The target is STN1, a subunit of the telomere-maintaining CST complex, from the fern family Pteridaceae.

Target sequence: MAGTGKTEQDEEDYHVHLLSVNFHSLQVVSRPSVPSSSSSCKWALQRTRDRRTSLMVVKRLEVMGLAVAVDRKEKYLRFLLDDGSGACIPCILWLNLLSLTPRLNQSHLHCAVTTQVQAELSVEEASKVRLGSLIRVQGRPSSFNGNLQVTVSSLQVESDPNAELLHWLDCMRLALRNYGLVAVQH

Starting minibinder, 93 residues: DFFGYLALRYKYVAKFKEAVKNGEEIDYEEYLEFKKELKDFVQELYEELYDSDKVTIVKQLRKAIEALKKSSSKETSKKLEEVLDDLEKKDKS

Predicted complex (target, then binder):
């Protein structure tokens, strides 16, 4: 078997769950030598608890917070998330989903249908985003004009205000047990 | 205390939503005070979870969460209990 045993359990969740205080500790650890691939920057968090000088590369992350600014345009939705732990998290969702790569034309019919359904669900959920919404965001770290942000892959508008508390505790638990993120400074 | 902080956070969220509904501005200085208190609490909680007996801090968190159960969905409450149960477990050595 070449794959994982994902049929019985969710595929391993490789989204790093972050509070904004930890999100803003992300640092660029490599840049492409060719500017045409600026989306290939690697972002990492420094791990300090294990006494090893090591970096945890963050390719995908999950963040959650109150939308305290929303800017909706034809091609994108931008918003700021405030989870109260640090500086707000800038997020951008590109709305021009019809510009997906030509791989949709490569005769993988079930793949094309799945991608279309996922795009339609993302657009529908994005329509629910308003000032004051509690939003769960999955995406990847990126840079705009030297400023750290999230390029959104998917989002969910949460109706239970205690989902924020759950996110906090989950982030702290994972930071302590899995990520090794302890950044107590004098 | 965690109870006090959580109440303040939810009070802020309610105030923000009301201001948006009415087209009003929020009190930015009060907002910054909430952010400072939250940041201090998160830092303290990290320190408690790292350096202290997790059983004690988890008991304190369970008391705080019990007061919130009436305002939580059943699913969220179940997940909160699961996170706290995991925090109580000893290392897997």
């Amino acid at each position: 078997m070449a794959g994982t045993g994902k049929t019985e359990q969710d595929e391993e969740d490789y989204h790093v769950h972050l509070l904004s205080v930890n999100f803003h500790s992300l640092q660029v650890v490599s840049r492409p030598s060719v500017p045409s691939s600026s989306s290939s920057c690697k972002w990492a968090l420094q791990r300090t608890r294990d006494r090893r000088t090591s970096l945890m590369v963050v390719k995908r992350l999950e963040v959650m917070g109150l939308a305290v600014a929303v800017d909706r345009k034809e091609k994108y939705l931008r918003f700021l998330l405030d989870d109260g732990s640090g500086a707000c998290i800038p997020c951008i969702l590109w709305l021009n989903l019809l510009s997906l790569t030509p791989r949709l034309n490569q005769s993988h019919l079930h793949c094309a249908v799945t991608t279309q359904v996922q795009a339609e669900l993302s657009v529908e959920e994005a329509s629910k985003v308003r000032l004051g919404s509690l939003i769960r965001v999955q995406g990847r770290p990126s840079s705009f004009n030297g400023n750290l942000q999230v390029t959104v892959s998917s989002l969910q508008v949460e109706s239970d205000p205690n989902a924020e508390l759950l996110h906090w505790l989950d982030c702290m638990r994972l930071a302590l047990r899995n990520y090794g993120l302890v950044a107590v400074q004098h | 205390d965690f109870f006090g902080y959580l109440a303040l956070r939810y009070k802020y969220v309610a105030k923000f939503k009301e201001a948006v509904k009415n087209g009003e501005e929020i009190d930015y200085e009060e907002y910054l005070e909430f952010k400072k208190e939250l940041k201090d609490f998160v830092q303290e909680l990290y320190e408690e979870l790292y350096d202290s007996d997790k059983v004690t801090i988890v008991k304190q968190l369970r008391k705080a969460i019990e007061a919130l159960k009436k305002s939580s969905s059943k699913e969220t409450s179940k997940k909160l209990e699961e996170v706290l149960d995991d925090l109580e477990k000893k290392d897997k050595s």

The site combines a target helix spanning P161 to R177, a strand surface around L66 and V68, and a loop following D82. Everything said here about binding, structures and outcomes alike, comes from computation rather than measurement. Each variant makes swaps in the binder and is compared with the reference, the best design so far.

## Variant 1

For predicted binding, is Q43N+E47G+L49I+V83A an upgrade or a downgrade?

Result: A large downgrade. Binder V83 in helix 4 originally rests against target L169 and R173, while the other three positions only graze the target. The variant cannot be placed reliably. Alanine may leave a gap and glycine may loosen helix 2, but neither swap is isolated.

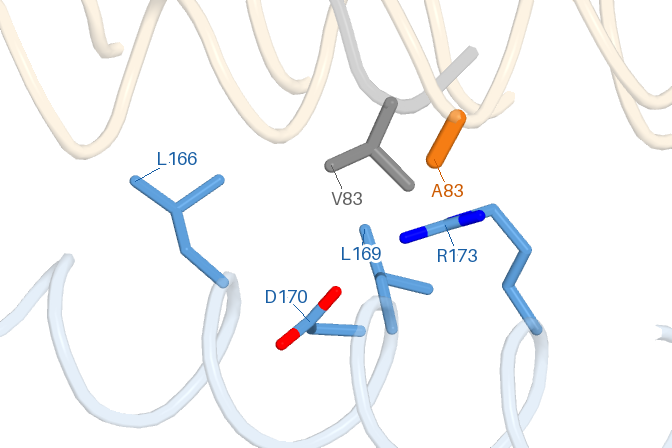
V83A near target L169 and R173, with the old side chain gray, the new one orange and target residues blue. Throughout, dashed lines are the polar contacts of just the one model drawn; the description keeps to bonds found in a majority of the models.

## Variant 2

In modelled binding, is R9K+L45M+S73G+K89L an improvement or a regression?

Result: A severe regression, with no dependable pose. In the reference, binder R9 in helix 1 forms salt bridges with target D82 and E164, and binder S73 hydrogen-bonds to target D160. Lysine's shorter reach and glycine's missing hydroxyl could both contribute.

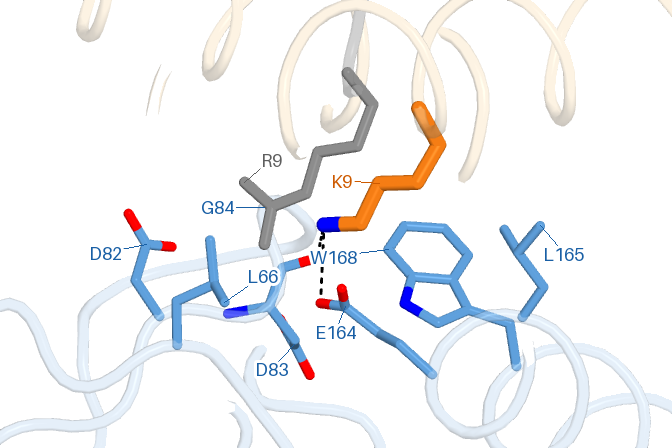
R9K near target D82 and E164.

## Variant 3

Does L80F+E88K+K89Q retain less predicted affinity than the reference?

Result: Yes, it retains less. In helix 4, F80 keeps leucine's contacts with target L165 and L166 and adds N162 and L169. However, binder positions 87 and 89 lose their backbone hydrogen bonds to target R177, which may outweigh the extra packing.

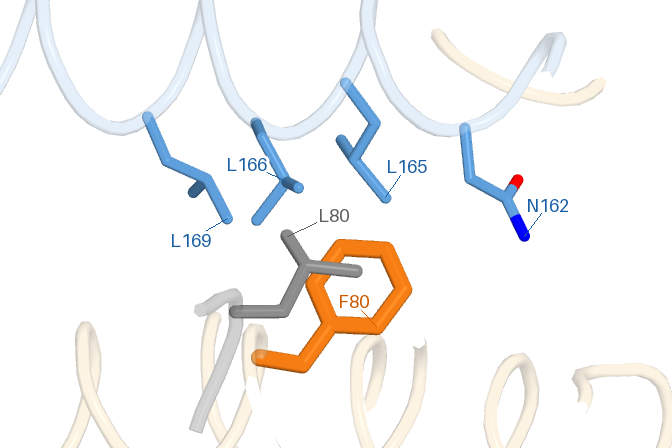
L80F among target N162, L165, L166 and L169.

## Variant 4

What is the predicted effect of K17E+K39R+L80N on binding?

Result: Strongly negative, and the binder's placement becomes uncertain. Polar asparagine probably suits target L165 and L166 less well than leucine does. Reversing the charge of binder K17, which lies against target G132, may also matter.

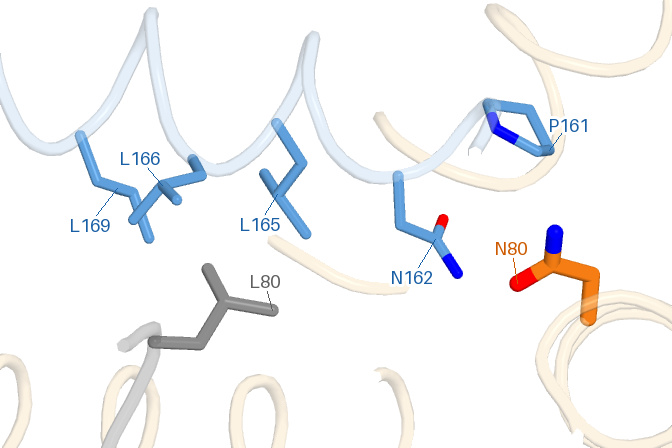
L80N, overlaid on the reference pose, near target L165 and L166.

## Variant 5

Assume Y10M+F16I+L49I+T76D is introduced. Is binding predicted to drop?

Result: Yes, sharply, and no reliable pose emerges. In the reference, binder F16 covers target L66, V68, L131 and G132, while binder Y10 and T76 hydrogen-bond to target N162 and D160, respectively. Isoleucine may underfill the hydrophobic patch, and aspartate may repel D160.

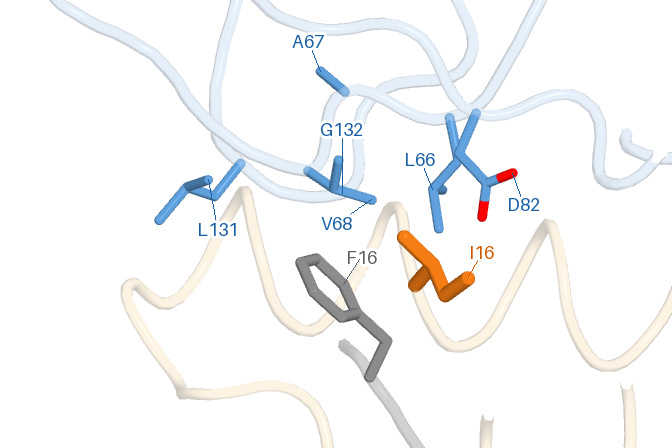
F16I, overlaid on the reference pose, near target L66, V68 and L131.

## Variant 6

Is V20A+Y46F+D91P an upgrade or a downgrade for predicted binding?

Result: An upgrade, and it becomes the reference. In helix 2, F46 gives up tyrosine's hydrogen bond to target N22, keeps M172 and A175, and adds L19 and A183, a nonpolar setting that plausibly suits phenylalanine. Binder A20 still touches target L131, and binder P91 settles against target R177. No single swap can take the credit.

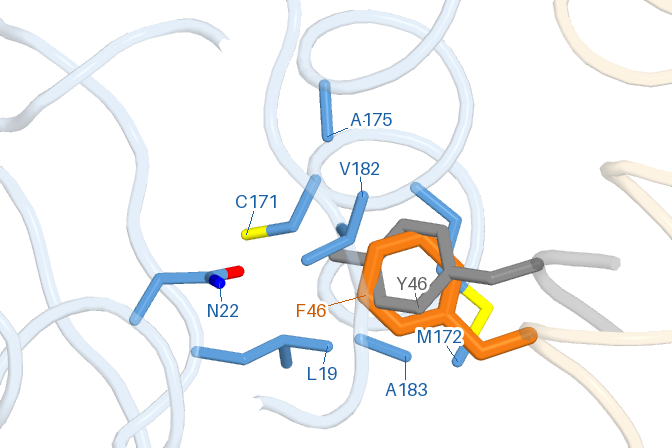
Y46F among target L19, N22, M172, A175 and A183.

## Variant 7

Is R9K+Y10F+A20R+L80V a predicted improvement or a regression in binding?

Result: A regression. Binder K9 keeps the salt bridge to target E164 but loses L66 and the backbone of D82. Binder F10 cannot hydrogen-bond to target N162, and the smaller V80 no longer reaches target L165. New contacts from binder R20 to target R130 and the L131 backbone apparently do not compensate.

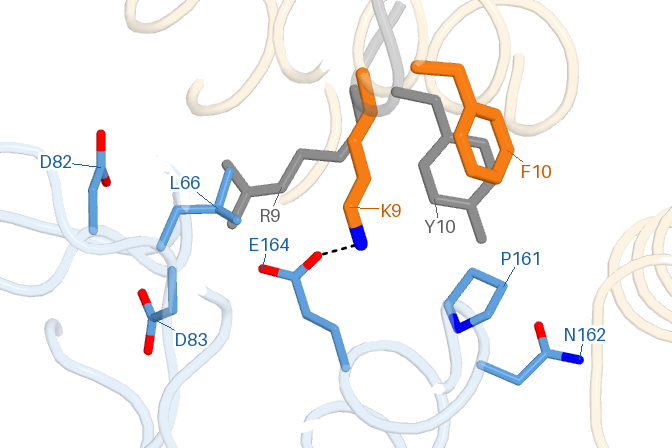
R9K and Y10F near target D82, N162 and E164.

## Variant 8

Is S72T+L80K+D86S expected to retain less affinity than the reference?

Result: Yes, far less, with no trustworthy pose. Lysine puts a charge where binder L80 meets target leucines, and serine cannot replace the salt bridges from binder D86 to target R173 and R177. Either could be costly.

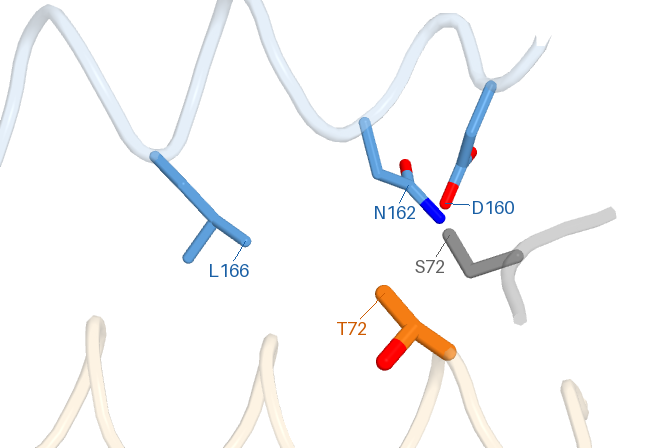
S72T near target D160, N162 and L166.

## Variant 9

What is the effect of S72E on computed binding?

Result: Negative. Binder S72, in the loop before helix 4, hydrogen-bonds to target N162, whereas glutamate only brushes target D160. Neighbouring binder L68 and S71 also lose N162. A longer, negative side chain may sit poorly beside acidic D160.

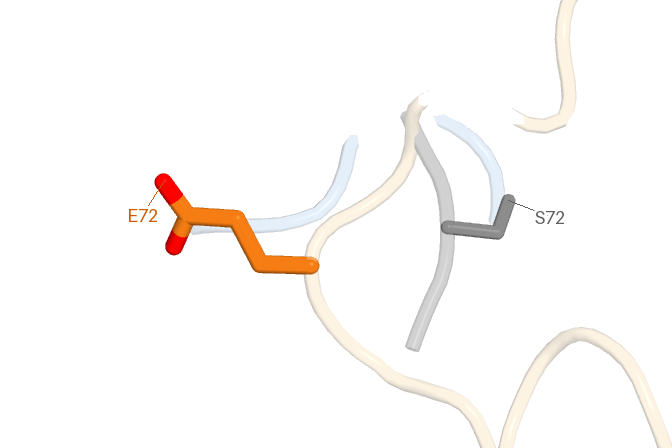
S72E, with the old binder overlaid on the new pose and no target residue close enough to draw.

## Variant 10

Suppose Y12F is introduced. Is binding predicted to drop?

Result: No, it is predicted to rise, and this becomes the reference. In helix 1, Y12 has no consistent target contact, but F12 leans on target L66. Removing the hydroxyl likely helps the ring join this hydrophobic surface. Binder S72 also gains a hydrogen bond to target D160.

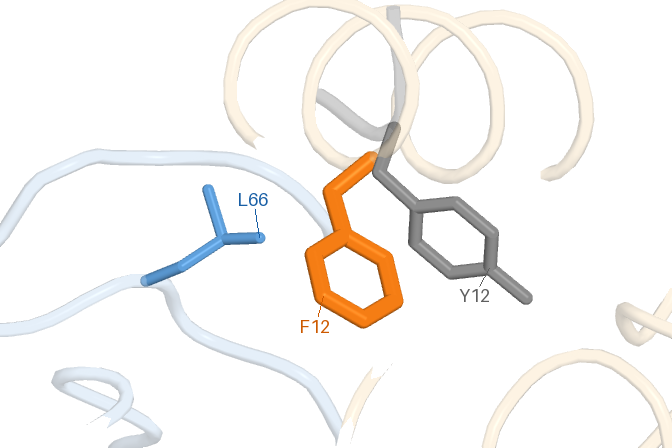
Y12F beside target L66.

## Variant 11

For modelled binding, is K35H+K39L+F46V+Y50I an upgrade or a downgrade?

Result: A steep downgrade. In helix 2, H35 replaces lysine's salt bridge to target D82 with a hydrogen bond, while V46 and I50 scarcely reach the target helix. Binder L39 does meet target S85 and G86, but losing the charge pair and the F46 ring may matter more.

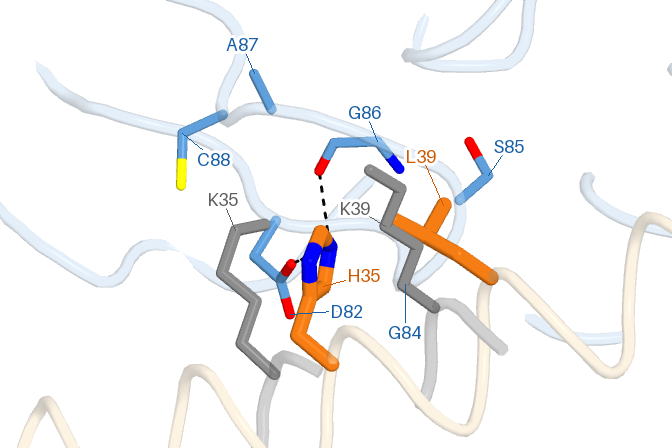
K35H and K39L near target D82, G84, S85 and G86.

## Variant 12

In predicted binding, is L38H+K54G+L80E an improvement or a regression?

Result: A large regression. Binder position 38 loses target G84, and binder E80 brings a charge against target L166 and L169. The pose shifts, taking binder F16 and A20 off target L131. Replacing the leucines with polar residues probably costs more than is gained by removing binder K54's positive charge near target R177.

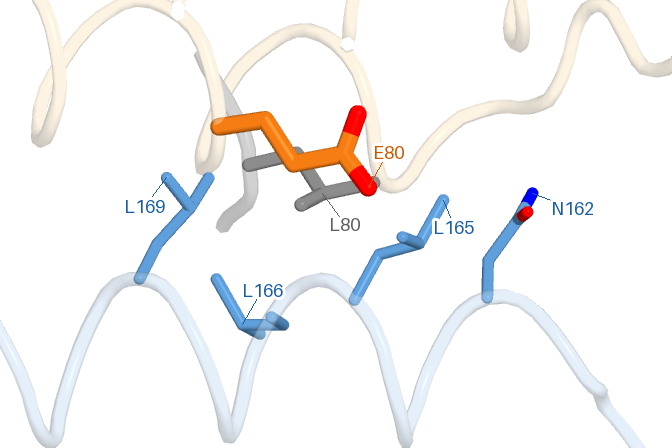
L80E near target L165, L166 and L169.

## Variant 13

Does Y5K+K39A+E47K+Y50G retain less computed affinity than the reference?

Result: No, it holds more and becomes the reference. Binder A39 keeps a backbone hydrogen bond with target G84 and adds packing against S85, while binder F46 gains target V182. Yet binder positions 5, 47 and 50 give up packing against target W168, V184 and L176, respectively. The contacts do not readily explain the gain.

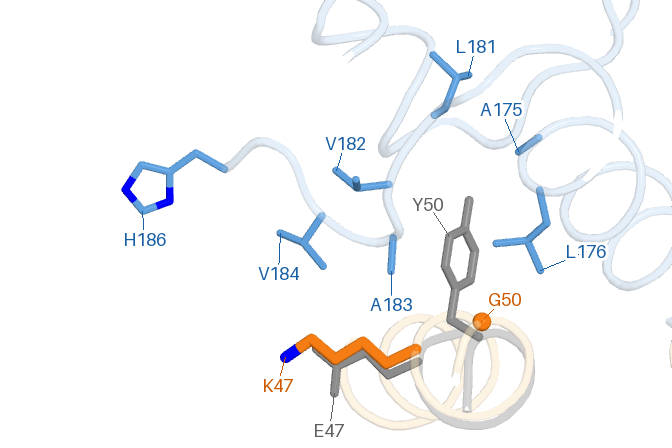
Y50G and E47K near target L176, A183 and V184.

## Variant 14

What is the predicted effect of Y10D+L68I+S72N on binding?

Result: Neutral, so the reference stays. Binder I68 touches target N162 as leucine does, but binder positions 10, 71 and 72 lose their hydrogen bonds to it. Those bonds seem dispensable here, suggesting that the S72E penalty owes more to charge or size.

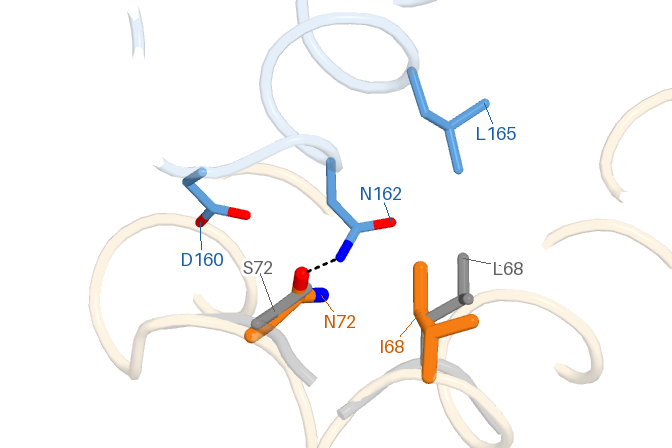
S72N and L68I near target D160, N162 and L165.

## Variant 15

Assume E88D is introduced. Is binding predicted to drop?

Result: Yes, it is predicted to drop. In helix 4, E88 only skims target R177, and the shorter aspartate has no lasting contact. Farther away, binder Q43 loses a hydrogen bond to target S85, and binder F46 loses target L19. Local contacts explain little, though aspartate's weaker helix preference may contribute.

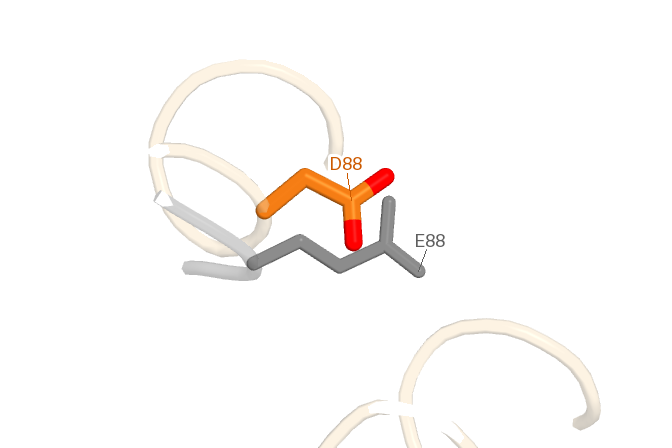
E88D, with no target residue close enough to draw.

## The best design and what the target wants

Variant 13 is best overall, with far better predicted binding than the start and a confidently modelled interface. It carries Y5K+Y12F+V20A+K39A+Y46F+E47K+Y50G+D91P.

Final sequence: DFFGKLALRYKFVAKFKEAAKNGEEIDYEEYLEFKKELADFVQELFKELGDSDKVTIVKQLRKAIEALKKSSSKETSKKLEEVLDDLEKKPKS

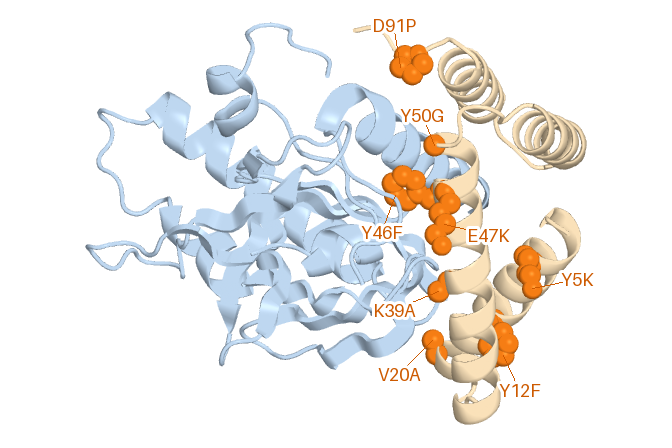
The final complex, with the target pale blue, the binder pale orange and side chains that differ from the start as orange spheres.

The predictions favor nonpolar side chains over the target's hydrophobic patches: binder F16 against target L66, V68 and L131; binder F46 around target M172 and A175; and binder L80 and V83 along target L165, L166 and L169. Every variant replacing L80 fares worse, though always alongside other swaps. Phenylalanine is preferred to tyrosine at binder position 12, although its contact does not persist in the final model.

Around this core, they favor complementary charges: binder R9 and K35 facing target D82, with R9 also reaching target E164, and binder D86 facing target R173. Small hydroxyl-bearing binder residues, S73 and T76, pair with target D160, and small side chains are tolerated at binder positions 20, 39 and 50.

Single swaps argue against glutamate at binder position 72 and aspartate at 88. Combined swaps suggest also avoiding polar residues at 80, smaller side chains at 16 and 46, and the loss of salt bridges.